The target is small ribosomal subunit protein bS6 from an unclassified Marinitoga.

Target sequence: MKERIYEVMFIVSPELSEENRNNEVEKVKNWIEEKVGGEIQHWERWGMRKLAYRTHQGYTEGDYTWGIFKATPDKVNALDGLFRINSQNTFRWQVFRREDLEKAEKIKQKKVEENKEVVVEEPVNSEE

Starting binder: DELEEFARFFSEEEFEAAKEIFYRILKENGGKLSPKLIREAIDEAREELGLDDIMLLARFFSRLFYAAKLQ

All structures and binding outcomes here are computer predictions, not measurements.

## Design 1: Lys32Arg

In this model, Lys32Arg appears to leave the binder no better or worse at binding the target. Neither side chain makes a lasting target contact from this loop position. The parent, meaning the best design so far, remains the starting binder.

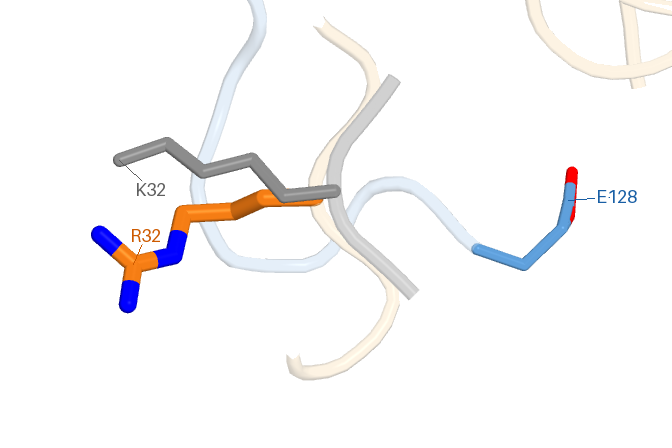
Lys32Arg with target Glu128, showing the old side chain in gray, the new one in orange and the target in blue. Each close-up shows one of several predicted models, with close polar atoms joined by dashes; only those that persist from model to model count as bonds in the text.

## Design 2: Ala58Lys

In the Ala58Lys variant, predicted recognition of the target is poorer than in the parent. The alanine, in helix 4, rests against target Met9 and Trp46. The variant cannot be placed reliably, but a long, charged side chain probably fits badly on this hydrophobic patch. Alanine stays.

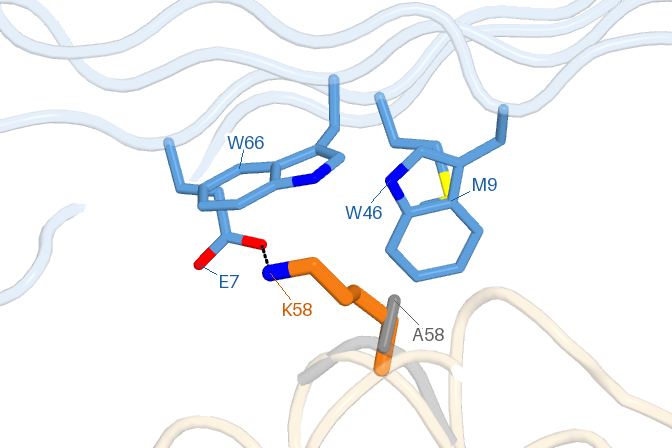
Ala58Lys with target Glu7, Met9, Trp46 and Trp66.

## Design 3: Arg39Asn

Arg39Asn is probably indistinguishable from the parent in predicted binding. The helix 3 arginine lies against target Trp46 and Arg49, bringing like charges together. Lost packing might be offset by reduced repulsion, though the variant's structure is too uncertain to tell. The replacement is not kept.

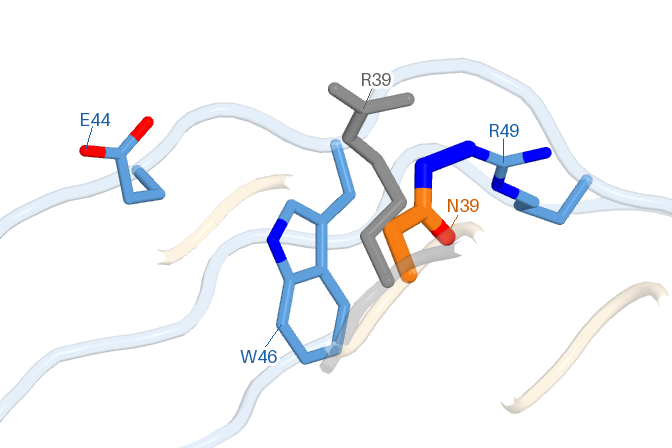
Arg39Asn with target Glu44, Trp46 and Arg49.

## Design 4: Pro35Thr and Ile54Trp

If Pro35Thr and Ile54Trp are introduced together, binding is expected to weaken. In the parent, Pro35 in helix 3 touches target His42, while Ile54 in helix 4 sits among target Met9, Arg49 and Tyr64. Tryptophan may be too bulky there, but no dependable structure emerges and either replacement could be responsible. Both are dropped.

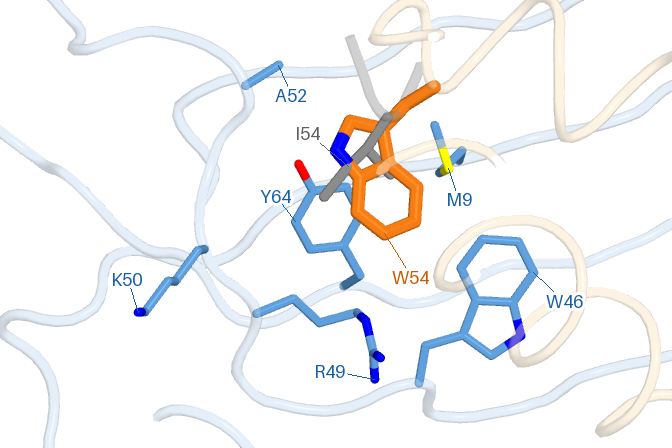
Ile54Trp with target Met9, Trp46, Arg49 and Tyr64.

## Design 5: Met55Asn

With the parent as the baseline, Met55Asn leaves predicted affinity about level. This helix 4 methionine contacts target Met9, Ile11, Arg92, Trp93 and Gln94, with a backbone hydrogen bond to Gln94. These contacts do not explain why a smaller, polar residue is tolerated, and the asparagine's placement is uncertain. Methionine stays.

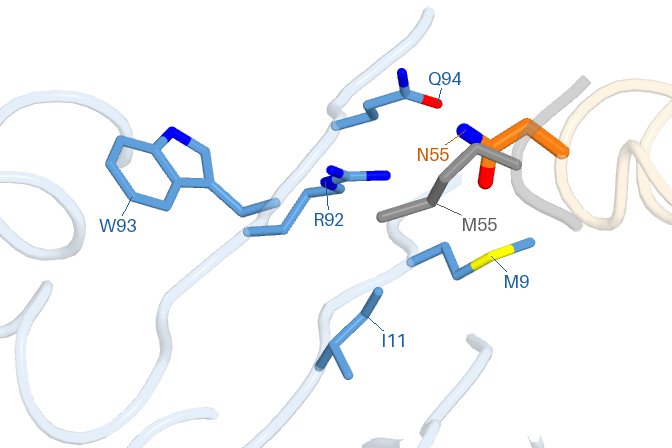
Met55Asn with target Met9, Ile11, Arg92, Trp93 and Gln94.

## Design 6: Ile54Ala

Computed against the parent, Ile54Ala is negative for binding. The variant has no reliable bound structure, but a lone methyl group probably cannot fill the space that isoleucine occupies between target Met9, Arg49 and Tyr64. The parent is unchanged.

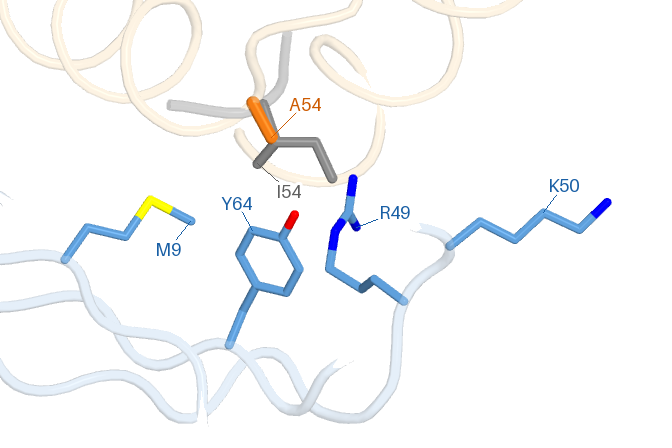
Ile54Ala with target Met9, Arg49, Lys50 and Tyr64.

## Design 7: Arg39Tyr

In this model, Arg39Tyr appears to make binding neither better nor worse. Tyrosine keeps the packing against target Trp46 and Arg49 without the charge repulsion, while binder Ile54 loses touch with target Met9. A positive charge seems dispensable at position 39, but the replacement is not carried forward.

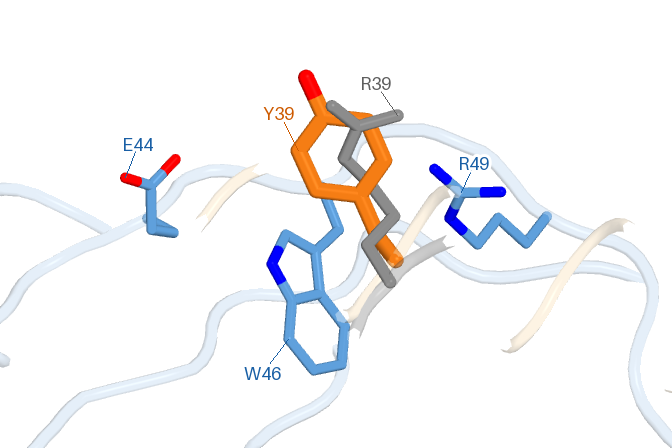
Arg39Tyr with target Glu44, Trp46 and Arg49.

## Design 8: Lys32Glu and Leu70Asn

In the variant carrying Lys32Glu and Leu70Asn, predicted recognition is improved over the parent. Loop position 32 still has no stable target contact, Asn70 in helix 4 meets target Ala104 as leucine does, and binder Ile54 parts from target Met9. The contacts do not explain the gain, and neither replacement can be credited alone. Both enter the new parent.

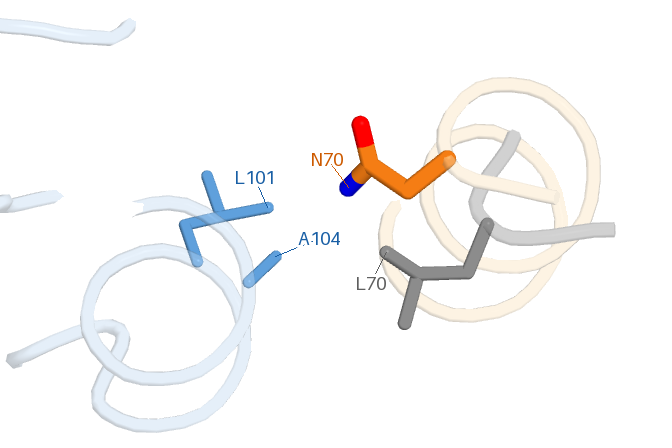
Leu70Asn with target Leu101 and Ala104.

## Design 9: Tyr66Glu

Tyr66Glu probably binds more loosely than the parent, according to the prediction. The helix 4 tyrosine hydrogen-bonds to target His42 and nestles against target His42, Trp66, Ile68 and Leu101. Glutamate keeps only Leu101 of these and approaches the negative charge of target Asp100. Lost ring packing and added repulsion likely outweigh gains elsewhere, including a salt bridge from binder Arg39 to target Glu44. The replacement is dropped.

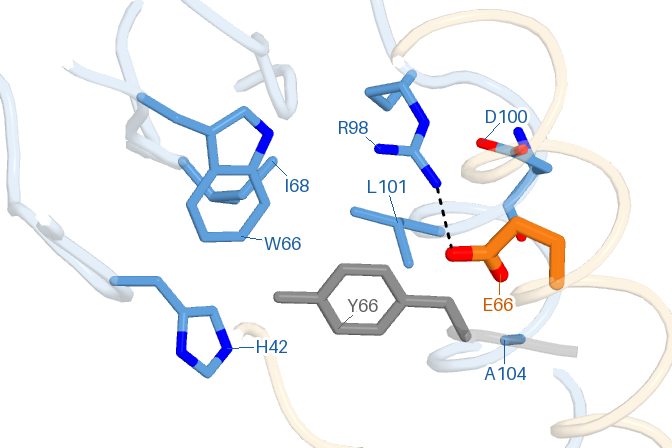
Tyr66Glu with target His42, Trp66, Ile68, Asp100 and Leu101.

## Design 10: Arg59Tyr

If Arg59Tyr is introduced, binding is predicted to weaken sharply. The helix 4 arginine lies against target Phe96, where its charged end could interact favorably with the aromatic ring. A neutral, rigid tyrosine may be unable to reproduce this, although its placement is unresolved. Arginine stays.

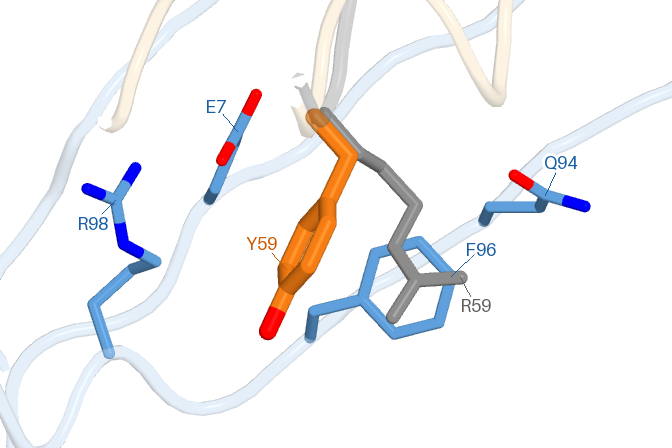
Arg59Tyr with target Glu7, Gln94, Phe96 and Arg98.

## Design 11: Tyr66Phe

Relative to the parent, Tyr66Phe raises predicted affinity. Phenylalanine gives up the hydrogen bond to target His42 but preserves the ring's contacts with target His42, Trp66, Ile68 and Leu101. The ring therefore seems to be what matters, and burying a hydroxyl in this largely hydrophobic site may cost more than its hydrogen bond repays. This design becomes the parent.

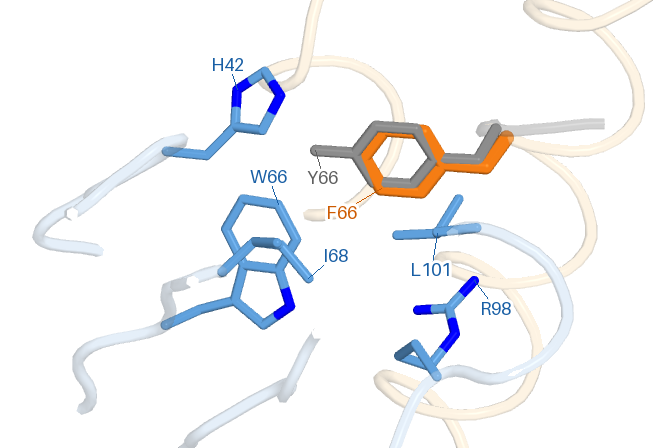
Tyr66Phe with target His42, Trp66, Ile68 and Leu101.

## Design 12: Leu37Gln

The computed outcome for Leu37Gln against the parent is negative for binding. Neither residue at this helix 3 position holds a target contact, yet the binder shifts. Its Pro35, Ile38 and Arg39 lose packing with target Glu44, Trp46 and Arg49, respectively, though Arg39 gains a salt bridge to Glu44. Binder Arg46 also nears the like charge of target Arg49. Leucine may help position the helix from within the binder, and it is retained.

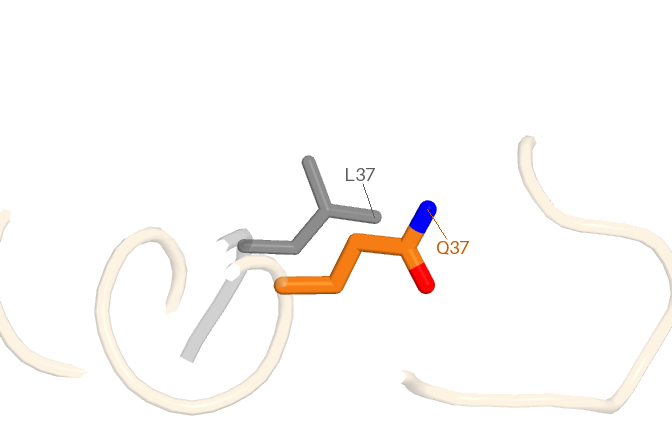
Leu37Gln, with no target residue near enough to show.

## Design 13: Arg59Asp

In this model, Arg59Asp appears to leave the binder far worse at binding the target. Aspartate still touches target Phe96 but places a negative charge near target Glu7. Together with the tyrosine result, this suggests that the site favors arginine's length and positive charge. The parent is unchanged.

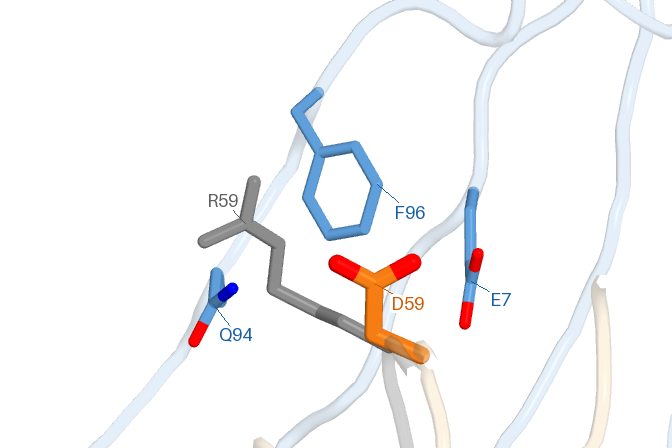
Arg59Asp with target Glu7, Gln94 and Phe96.

## Design 14: Ile54Leu

In the Ile54Leu variant, predicted recognition is much poorer than in the parent. Both isomers contact target Arg49 and Tyr64, so the contacts do not account for the loss. Since alanine and the tryptophan-containing design also fare worse, the site may depend on isoleucine's particular size and branching. Isoleucine stays.

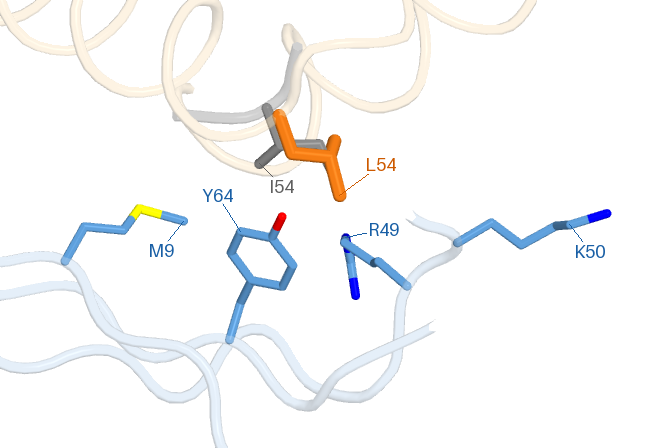
Ile54Leu with target Met9, Arg49, Lys50 and Tyr64.

## Design 15: Ile42Val

Ile42Val is flagged as probably much tighter than the parent in modelled binding. Valine, one carbon smaller, maintains this helix 3 contact with target Trp46. Binder Ile54 now reaches that tryptophan too, while binder Met55 loses a contact with target Tyr64. The smaller side chain may let helices 3 and 4 settle better around the ring. This design becomes the parent.

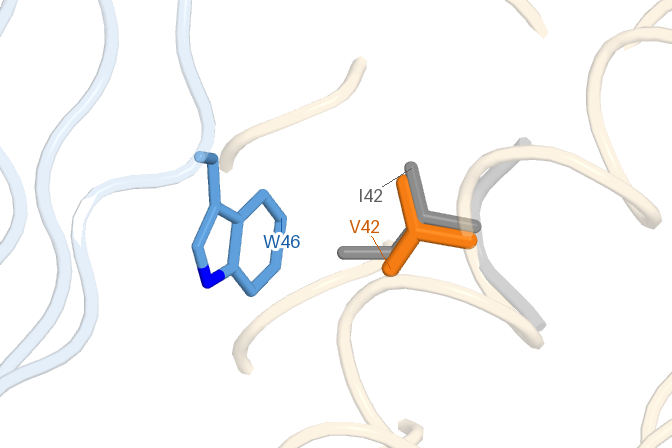
Ile42Val with target Trp46.

## Design 16: Glu2His and Arg63Lys

If Glu2His and Arg63Lys are both introduced, binding is expected to stay about the same. Histidine at loop position 2 removes a repulsion with target Asp100 and only grazes target Asp100 and Lys103. Lys63 in helix 4 still touches target Arg98 without the close approach of like charges, but loses the salt bridge to Asp100. These effects may cancel, and neither replacement is kept.

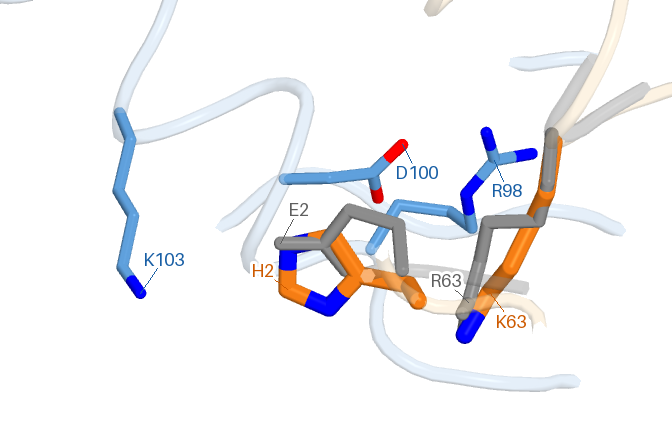
Arg63Lys and Glu2His with target Arg98, Asp100 and Lys103.

## Design 17: Arg39Val and Ser62Thr

With the parent as the baseline, Arg39Val plus Ser62Thr lowers predicted affinity. Val39 keeps contact with target Trp46 but not Arg49. In helix 4, Ser62 hydrogen-bonds to target Glu7 and Arg98, whereas threonine bonds to target Glu7 and Trp66 and merely rests against Arg98. The earlier tolerance at position 39 casts suspicion on threonine, but its effect is not isolated. Both are dropped.

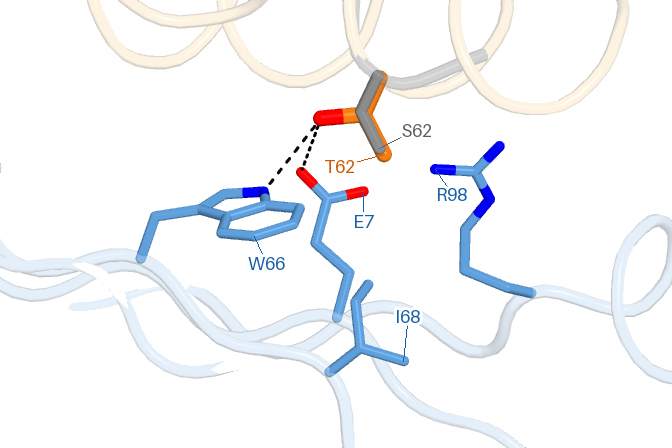
Ser62Thr with target Glu7, Trp66, Ile68 and Arg98.

## Design 18: Asp52Glu and Ser62Glu

Computed against the parent, Asp52Glu with Ser62Glu is strongly negative for binding. The parent's loop residue Asp52 touches target Ala52, and its Ser62 bridges target Glu7 and Arg98. Glutamate at position 62 could crowd that site and repel Glu7, but there is no trustworthy structure and the two effects cannot be separated. Neither is kept.

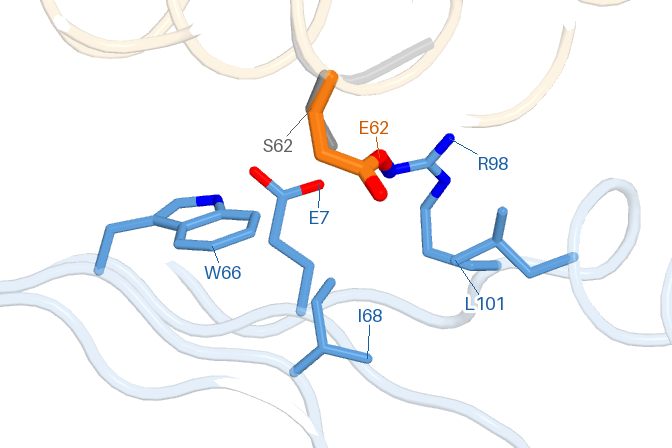
Ser62Glu with target Glu7, Trp66, Ile68, Arg98 and Leu101.

## Design 19: Val42Thr

In this model, Val42Thr appears to leave binding much as it is in the parent. Threonine has nearly valine's shape and keeps the contact with target Trp46, while binder Ile54 regains target Met9. Across isoleucine, valine and threonine, size seems to matter more here than polarity. Valine stays.

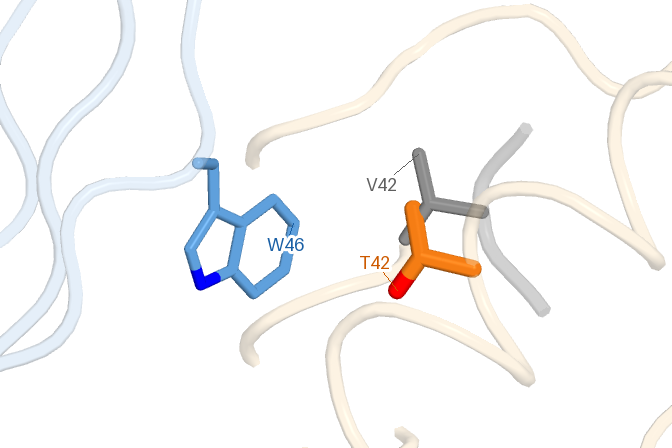
Val42Thr with target Trp46.

## The resulting binder

Design 15 is the best overall, carrying Lys32Glu, Ile42Val, Tyr66Phe and Leu70Asn. Its predicted binding is far better than that of the starting binder, and its interface is modelled with confidence.

Final sequence: DELEEFARFFSEEEFEAAKEIFYRILKENGGELSPKLIREAVDEAREELGLDDIMLLARFFSRLFFAAKNQ

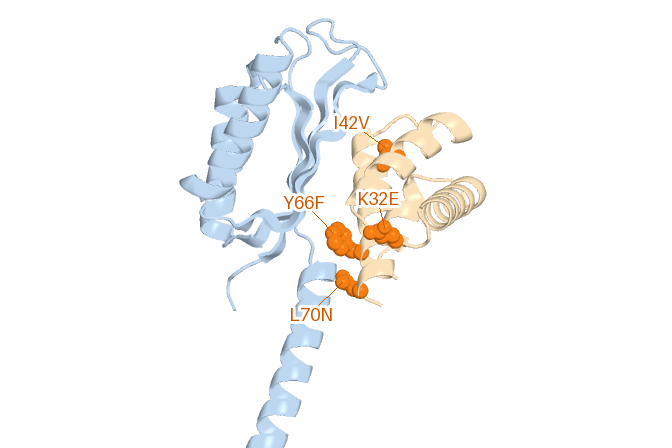
The whole final complex, with the target in pale blue, the binder in pale orange and the side chains that differ from the start as orange spheres.

## What this target wants from a binder

The predictions favor a binder that lays helices 3 and 4 across the target's strands with closely fitted side chains. Target Trp46 is central, contacted by binder Ile38, Arg39, Val42, Ile54 and Ala58. The preferred choices are a small, branched valine or threonine at binder position 42, isoleucine at 54, and alanine rather than lysine at 58. Nearby, binder Asp43 forms a salt bridge with target Arg49 and binder Arg46 hydrogen-bonds to the backbone of target Lys50, though neither is tested by replacement.

Further along helix 4, the predictions favor arginine at 59 against target Phe96, and phenylalanine at 66 against target His42, Trp66, Ile68 and Leu101. A small serine at 62 appears well suited to target Glu7 and Arg98, on the evidence of paired replacements only. Binder Glu32 and Asn70 are likewise favored as a pair, while positions 39 and 55, and 2 and 63 together, tolerate some change.

The predictions argue against acidic residues at binder positions 59 and 66, and possibly 62, where target Glu7 or Asp100 lies close. They also disfavor tyrosine at 59, alanine or even leucine at 54, and glutamine in place of Leu37, which seems to support the interface without being part of it.